# Tuning a nanobody against KhpA

KhpA is an RNA-binding protein, here from an unclassified Candidatus Gracilibacteria, and the sequence used may be just one domain of it. The binding site is a mostly helical surface that mixes hydrophobic and polar side chains.

Target sequence: MNEIQFLDYIVKSIVTNKDAVKIERKEDELGVLLTLSLDKADMGTIIGKGGNTINSIRTLVRIFGLQIDKKINIKVLD

Starting nanobody (VHH, 122 residues): EVQLQASGGGFVQPGGSLRLSCAASGAISSVILAGWFRQAPGKEREFVSAIGPGLDDRHYYADSVKGRFTISRDNSKNTVYLQMNSLRAEDTATYYCAWLIKSPGRNLHLYWGQGTQVTVSS

Structure prediction before any mutation:
């Protein structure tokens, strides 16, 4: 199982419009960037109060990346 | 508030087995993911295994533990288990459980247990 599938599972567990969820992956010398696109109506859900939700997601995905020796960052598109 | 209690660690010889338990208590609502992480002295905490509850539970394993470790859960006890077989010295670490829980209003919260020590030594 890879980092895209891991993030996809978590995000689709909390958003209303699962069909709008798209994750693009780019890798360079600095690491892996996962770009998360989703319905504007789900943006508040993904961010959460005080950024609590997105920070939890970032923490889990970052730790997941360490076991595959990759530095993973997440960008949420507005 | 959710509280997690990890247990089942111990001292074991290489090739041996242990079973870890992580019992959750408190205001447990929708569990998105529960799993095991480990930290050896001088190292960062790393992912070991996770289970995503649903109609058909999703099982995730770090490459270093595939085929040796099995994650499972018991919904009736709010408990997640890690069966560790064919243990090696490099598996020596403090094992922490973590639960990602969706509260009402779709907020996610990540809870951590205190950890249980696993030592693999001849």
């Amino acid at each position: 199982m890879n980092e895209i599938q891991f993030l996809d599972y978590i995000v689709k567990s909390i958003v209303t419009n699962k069909d709008a969820v798209k994750i693009e992956r780019k890798e360079d010398e600095l690491g892996v960037l996962l770009t998360l696109s989703l319905d504007k109506a789900d943006m508040g859900t993904i961010i959460g109060k005080g950024g609590n939700t997105i920070n939890s997601i970032r923490t889990l995905v970052r730790i997941f990346g360490l076991q595959i020796d990759k530095k993973i960052n997440i960008k949420v598109l507005d | 508030e959710v509280q997690l209690q990890a247990s089942g660690g111990g001292f074991v010889q290489p090739g041996g087995s242990l079973r870890l338990s992580c019992a959750a208590s408190g205001a447990i609502s929708s569990v998105i993911l529960a799993g095991w992480f480990r930290q050896a002295p001088g190292k960062e905490r790393e992912f070991v295994s996770a289970i995503g509850p649903g109609l058909d539970d999703r099982h995730y394993y770090a490459d270093s533990v595939k085929g040796r470790f099995t994650i499972s859960r018991d919904n009736s006890k709010n408990t997640v288990y890690l069966q560790m077989n064919s243990l090696r010295a490099e598996d020596t670490a403090t094992y922490y459980c973590a639960w990602l829980i969706k509260s009402p209003g779709r907020n996610l919260h990540l809870y951590w247990g205190q950890g249980t020590q696993v030592t693999v030594s001849s």

Numbering runs sequentially along each chain and follows no antibody scheme. All structures and outcomes here are computed predictions, with nothing measured in an assay.

At the start, the nanobody's CDR1 and CDR2 loops gather around target Tyr9, CDR3 lies against target Ile14, Thr53 and Leu60, and the framework covers target Ile63 through Gln67. Each step makes substitutions in the working design, the best one so far, and is compared with it.

## Step 1: N107E

What does an acidic side chain do at position 107 in CDR3?

Prediction: N107E is superior by the score and enters the working design. Asn107 only grazed target Gly48, Lys49 and Thr53. Glu107 rests against Lys49 and hydrogen-bonds to its backbone. The longer, negatively charged side chain probably suits this lysine-bearing loop.

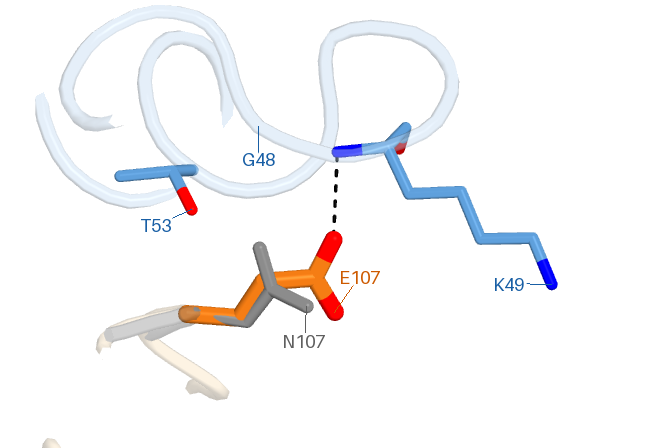
N107E beside target Gly48, Lys49 and Thr53, with the old side chain gray, the new one orange and target residues blue. Throughout, dashed lines are the polar contacts of just the one model drawn; the text counts only contacts that most of the models share.

## Step 2: L108K

How does lysine fare at the next CDR3 position?

Prediction: L108K is far inferior by the score. Leu108 lay against target Ile14, Thr53 and Ile57, with a backbone hydrogen bond to Thr53. With lysine, the complex cannot be modelled reliably. A likely reason is the cost of burying a charge beside two isoleucines.

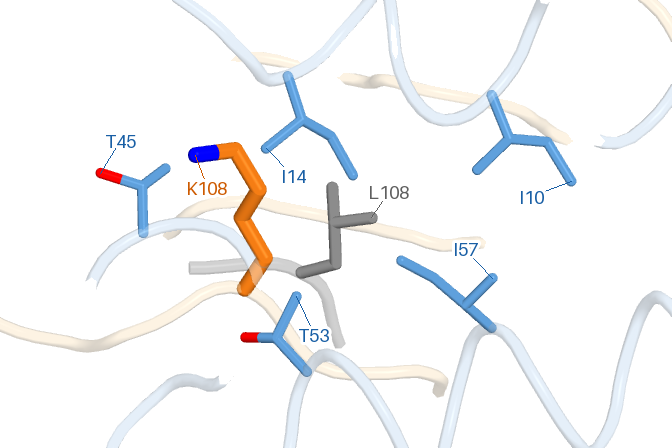
L108K with target Ile14, Thr53 and Ile57.

## Step 3: D56G

What follows from removing a side chain in CDR2?

Prediction: D56G leaves the score about level and is not kept. Neither Asp56 nor Gly56 touches the target consistently. Nearby, binder Leu55 replaces Arg58 against target Tyr9, apparently an even trade.

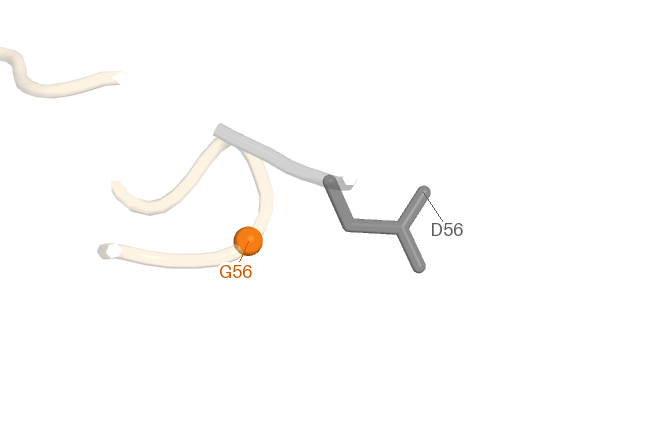
D56G, with no target residue close enough to be drawn.

## Step 4: R106Y + E107T + L108Q

What happens when three consecutive CDR3 residues change?

Prediction: By the score, this trio is inferior. Arg106 hydrogen-bonded to target Thr16 and Thr45, while Tyr106 finds no lasting partner. Thr107 merely brushes target Lys49 and Asn52. Gln108 hydrogen-bonds to target Asn52 and Thr53 but gives up leucine's packing on Ile14 and Ile57. Any of these losses could contribute.

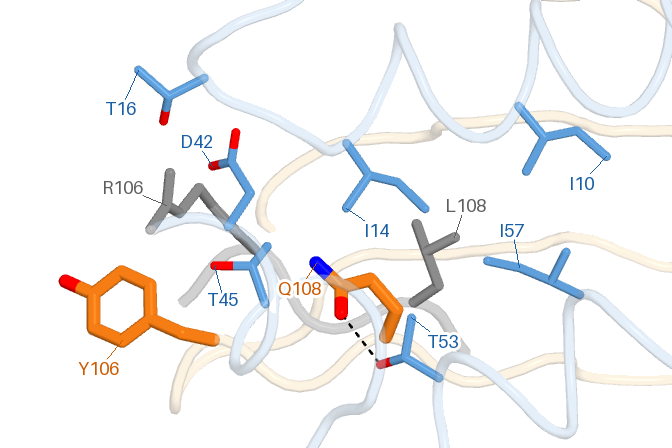
L108Q and R106Y with target Ile14, Thr16, Thr45, Thr53 and Ile57.

## Step 5: L110T

How does a small polar residue do at position 110 in CDR3?

Prediction: L110T is inferior by a wide margin, and no dependable binding arrangement emerges. Leu110 covered target Thr59 and Leu60. Threonine is shorter and carries a hydroxyl, so it probably cannot supply the same hydrophobic cover.

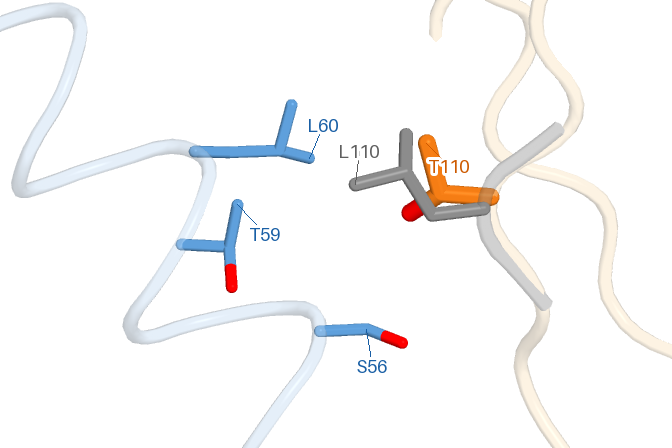
L110T with target Ser56, Thr59 and Leu60.

## Step 6: P53F

What if a CDR2 proline becomes aromatic?

Prediction: The score is essentially unchanged by P53F, so proline stays. Both residues hydrogen-bond to target Tyr9 through the backbone, which may explain why the side chain matters little here. Binder Gly54 adds a backbone bond to Tyr9, while Arg106 loses its bond to target Thr45.

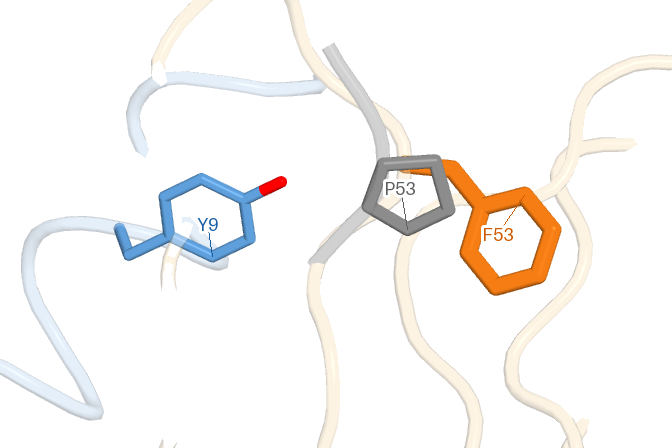
P53F beside target Tyr9.

## Step 7: L33K + G52L + P53L

What comes of a lysine in CDR1 and two leucines in CDR2?

Prediction: The combination is far inferior by the score, and the nanobody's placement becomes uncertain. Leu33 sat against target Phe6 and Tyr9, Gly52 skimmed Tyr9, and Pro53 made a backbone bond to it. Charge among the aromatic rings or crowding at binder position 52 could be responsible.

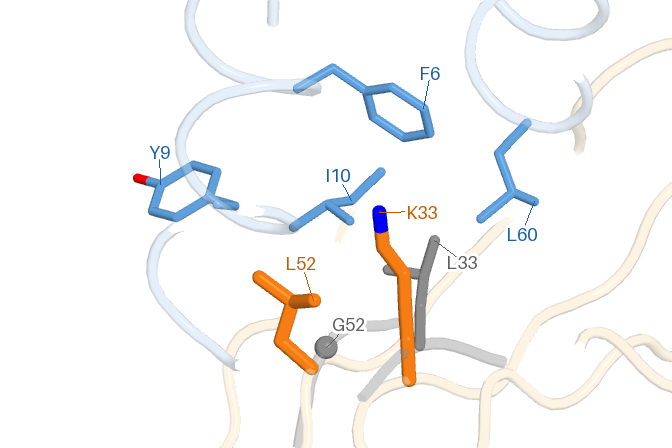
L33K and G52L with target Phe6, Tyr9, Ile10 and Leu60.

## Step 8: I32W + L33V + R58F

How do new hydrophobic shapes fare across CDR1 and CDR2?

Prediction: These substitutions prove much inferior by the score, leaving no credible model of the complex. All three original residues met target Tyr9, with Ile32 also touching Ser13 and Leu33 touching Phe6. Tryptophan may be too bulky or valine too short, but the effects cannot be separated.

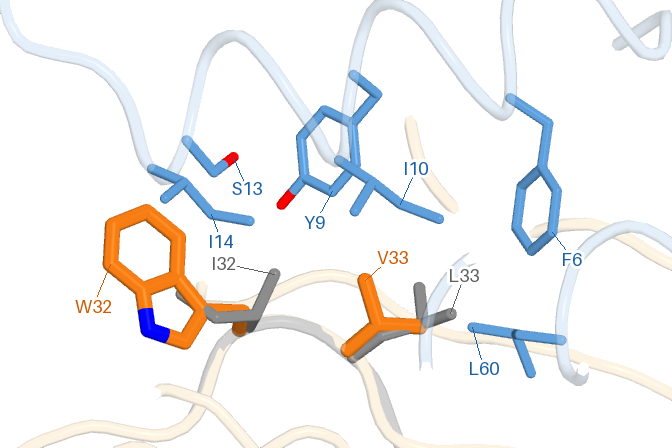
I32W and L33V with target Phe6, Tyr9, Ile10 and Ser13.

## Step 9: I32M

What does a longer, flexible side chain do at position 32 in CDR1?

Prediction: I32M is inferior by the score. Met32 keeps the backbone bond to target Tyr9 and the packing on Ser13, and also reaches Ile14. However, binder Phe47, Arg58 and Ala62 lose contact with target Ile63, Tyr9 and Gln67, respectively. The extra length may nudge the whole nanobody out of position.

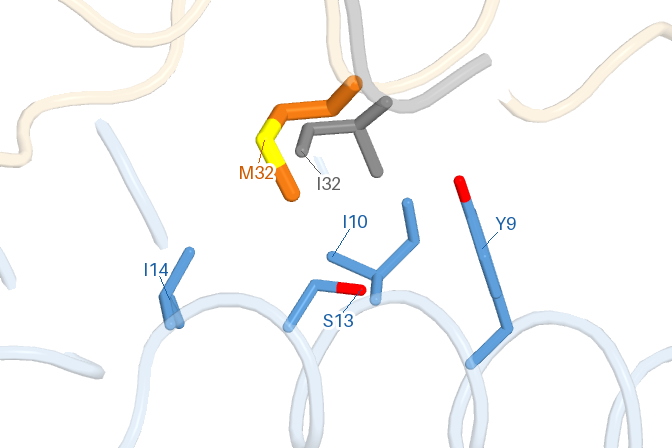
I32M with target Tyr9, Ile10, Ser13 and Ile14.

## Step 10: R106H

How does histidine compare with arginine at position 106 in CDR3?

Prediction: R106H roughly ties on the score and is not adopted. Arginine's hydrogen bonds to target Thr16 and Thr45 give way to glancing contact with Thr45 and Thr53. Meanwhile, binder Phe47 and Tyr60 pick up target Met1 and Tyr9. The arginine's bonds appear dispensable.

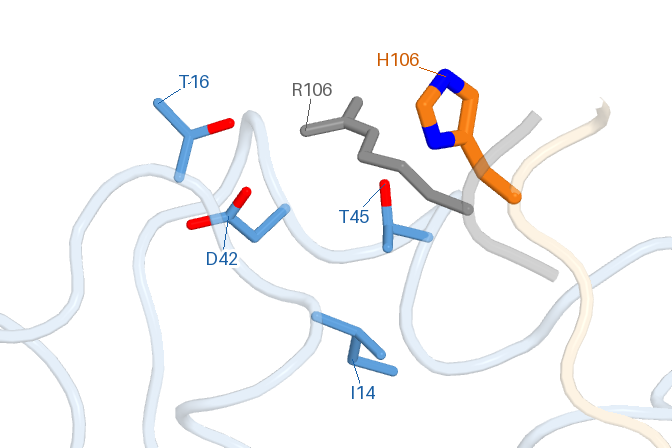
R106H with target Ile14, Thr16, Asp42 and Thr45.

## Step 11: L100R

What does arginine do at position 100 in CDR3?

Prediction: The score rates L100R far inferior, and the variant has no well-defined placement. Leu100 nestled against target Ile10 and Leu60. Those hydrocarbon side chains offer nothing to offset a positive charge, which plausibly explains the drop.

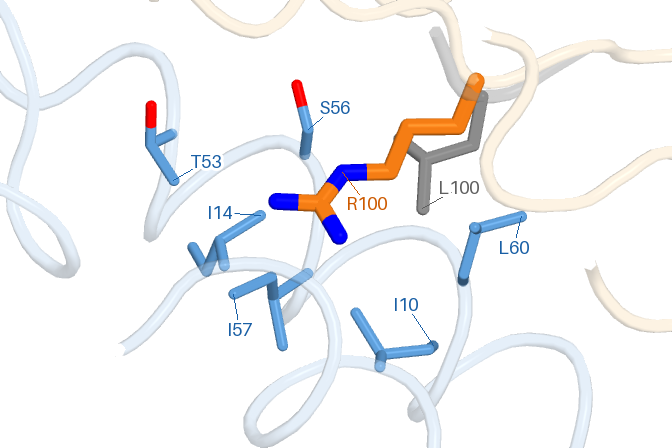
L100R, laid onto the earlier design's pose, with target Ile10, Ile14, Ile57 and Leu60.

## Step 12: P53Y + K102H + E107K

What follows from a tyrosine in CDR2 and two charge changes in CDR3?

Prediction: This set is greatly inferior by the score, with no trustworthy arrangement. Previously, Pro53 bonded to target Tyr9, Lys102 bonded to the target's Ser13 backbone and touched Ile14, and Glu107 engaged target Lys49. Repulsion between Lys107 and Lys49 is one possible cause.

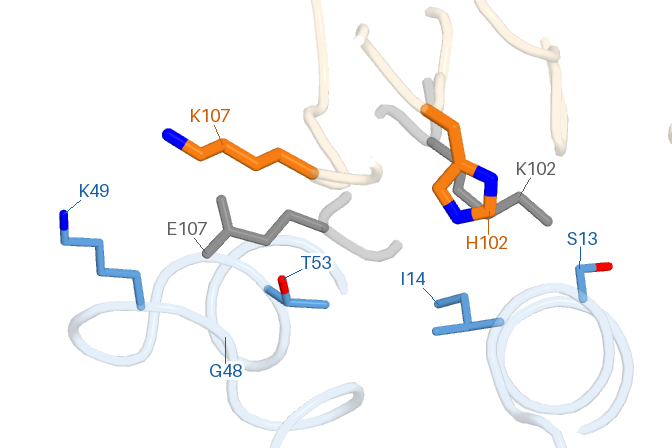
E107K and K102H with target Ser13, Ile14 and Lys49.

## Step 13: G52S + L100I + L108I

How do a serine in CDR2 and two isoleucines in CDR3 perform?

Prediction: Together they are far inferior by the score, and the modelled complex is unreliable. Leu100 met target Ile10 and Leu60, and Leu108 met Ile14, Thr53 and Ile57. Isoleucine branches closer to the backbone and may fit poorly, or Ser52 may crowd target Tyr9, which glycine only skimmed.

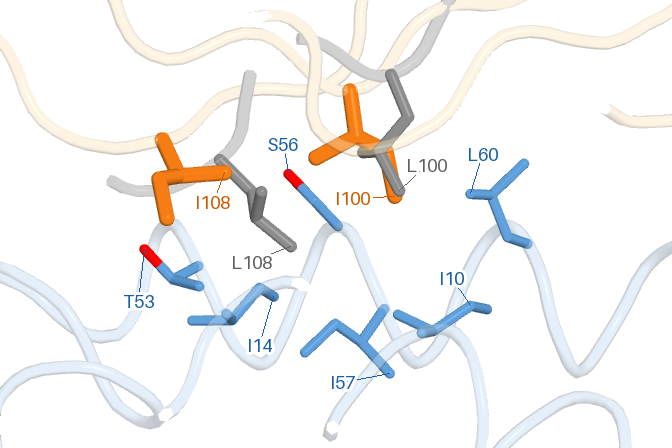
L108I and L100I with target Ile10, Ile14, Thr53, Ile57 and Leu60.

## Step 14: G52S + R58Y + L110F

What about that serine alongside aromatics in CDR2 and CDR3?

Prediction: The result is much inferior by the score, again without a clear placement. Gly52 and Arg58 bordered target Tyr9, while Leu110 covered Thr59 and Leu60. Either new ring might misfit. Every variant replacing Gly52 has fared badly, though always with other substitutions present.

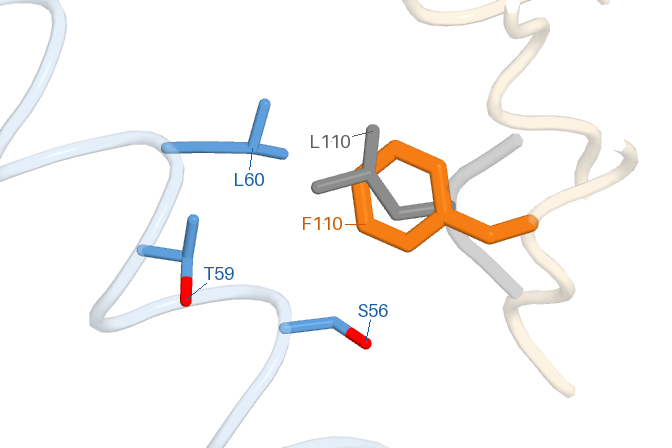
L110F with target Ser56, Thr59 and Leu60.

## Step 15: L100F + R106N + L108H

What do two rings and an amide do in CDR3?

Prediction: This combination is superior by the score and becomes the working design. Phe100 retains leucine's contacts with target Ile10 and Leu60 and adds Ile14, Ser56 and Ile57. Asn106 keeps a hydrogen bond to target Thr45 but not Thr16. His108 still packs against target Ile14 and Thr53, releases Ile57, and hydrogen-bonds to Asn52 and Thr53. The rings seem to complement each other, one filling hydrophobic space and the other serving its polar edge.

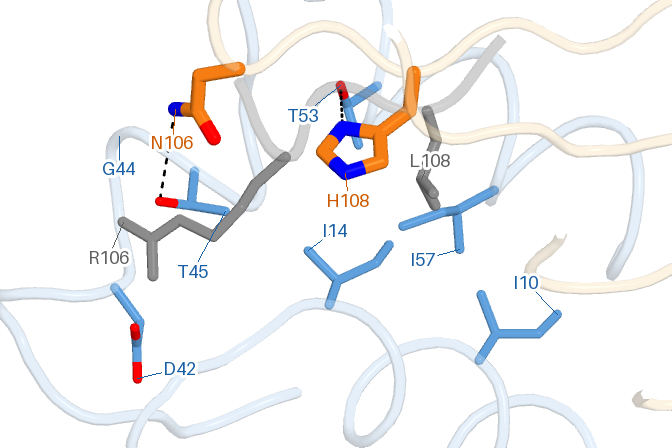
L108H and R106N with target Ile14, Thr45, Thr53 and Ile57.

## Step 16: F100L

What happens if only position 100 reverts?

Prediction: F100L is far inferior by the score. Leucine holds on to target Leu60 but loses Ile10, Ile14, Ser56 and Ile57. This isolates Phe100 as important in the current design, probably because its broad ring spans a patch that leucine underfills.

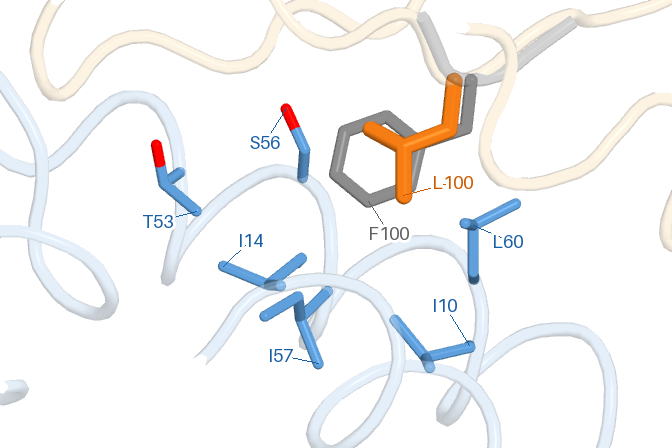
F100L with target Ile10, Ile14, Ser56, Ile57 and Leu60.

## Step 17: R58V + E107R + H108L

How does a CDR2 valine combine with arginine and leucine in CDR3?

Prediction: The variant comes out inferior by the score. Val58 touches target Tyr9 just as arginine did. Glu107 had formed a salt bridge with target Lys49, whereas Arg107 makes no sustained contact. Leu108 keeps histidine's packing but lacks its hydrogen bond to target Thr53. Either CDR3 loss could account for the decline.

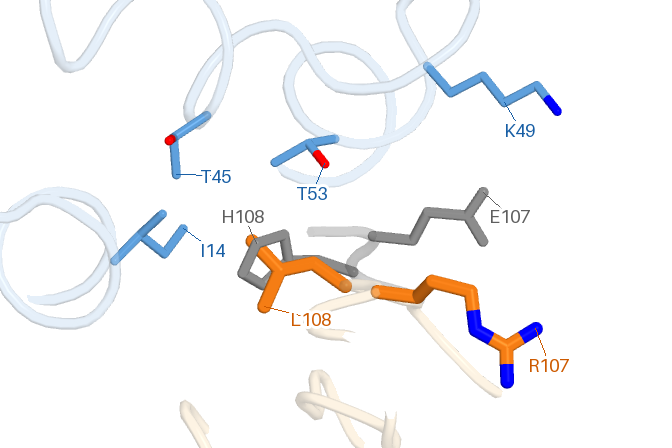
H108L and E107R with target Ile14, Lys49 and Thr53.

## Step 18: I32V

What does trimming one carbon from position 32 in CDR1 do?

Prediction: By the score, I32V is superior, and it joins the working design. Val32 preserves the backbone bond to target Tyr9 and settles against Ile10 and Ser13, where isoleucine was now touching Ile14. Binder Glu107, His108 and Leu110 gain hydrogen bonds to target Lys49, Thr53 and Ser56, although Lys102 and Asn106 lose theirs. The smaller side chain may let the nanobody seat more closely.

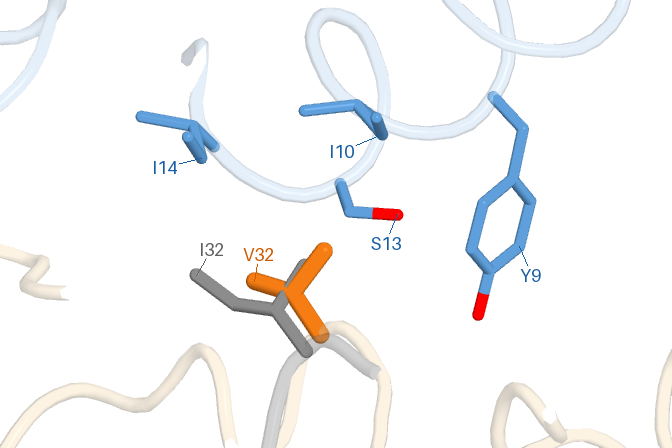
I32V with target Tyr9, Ile10, Ser13 and Ile14.

## Step 19: D56G + N106R + H108L

What if two CDR3 positions revert alongside a glycine in CDR2?

Prediction: This set is markedly inferior by the score. Binder positions 56 and 106 have no stable target contact before or after. Leu108 touches target Ile14 and Thr53 but lacks histidine's backbone bond to Thr53. Binder Phe100 also loses target Ile14, and Leu110 its bond to Ser56. H108L is a reasonable suspect, though not isolated here.

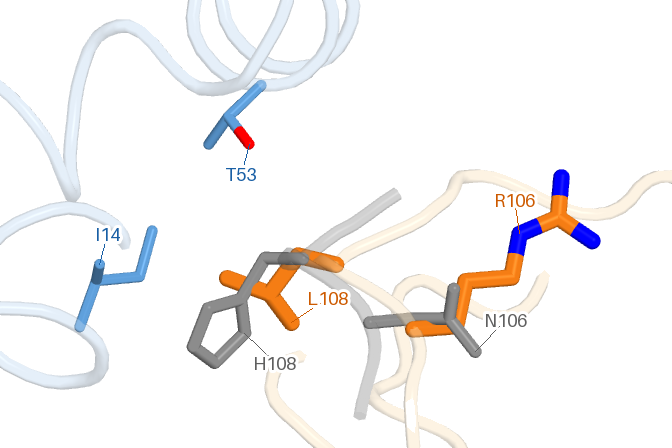
H108L and N106R with target Ile14 and Thr53.

## The final design

The best design is the one from step 18, carrying I32V + L100F + R106N + N107E + L108H. It is far superior to the start by the score, and its interface is predicted with confidence.

Final sequence: EVQLQASGGGFVQPGGSLRLSCAASGAISSVVLAGWFRQAPGKEREFVSAIGPGLDDRHYYADSVKGRFTISRDNSKNTVYLQMNSLRAEDTATYYCAWFIKSPGNEHHLYWGQGTQVTVSS

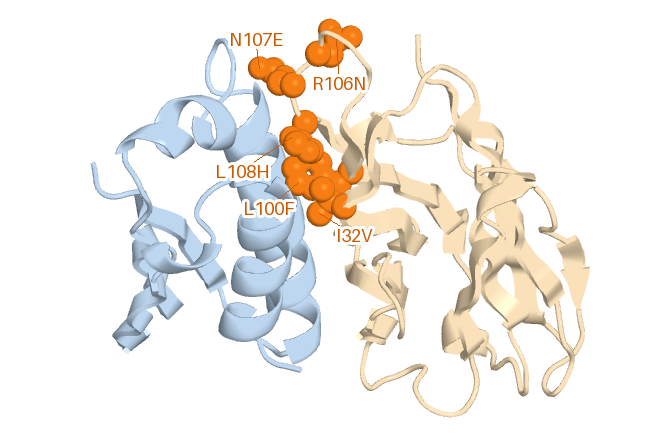
The final complex, with the target pale blue, the binder pale orange and side chains that differ from the start as orange spheres.

## What KhpA wants from a binder

The predictions favor hydrophobic side chains of the right size at the center. Binder Phe100 spans target Ile10, Ile14, Ile57 and Leu60, flanked by leucines at binder positions 33 and 110. Position 32 does best with compact valine, its backbone bonded to target Tyr9.

Toward the polar edge, they favor glutamate at binder position 107, facing target Lys49. Histidine at 108 suits the boundary between target Ile14 and Thr53, although it was never tested alone. Binder positions 53, 56 and 106 look more tolerant.

The framework also carries the modelled interface, though it was never varied. Its Phe37, Phe47 and Trp112 cover target Ile63, Tyr60 meets target Phe6 and Tyr9, and Glu44 forms a salt bridge with target Arg62.

The predictions argue against positive charge at binder positions 100 and 108, threonine at 110 and a longer side chain at 32. Evidence from combined substitutions also counsels against positive charge at 33 or 107 and against replacing Gly52.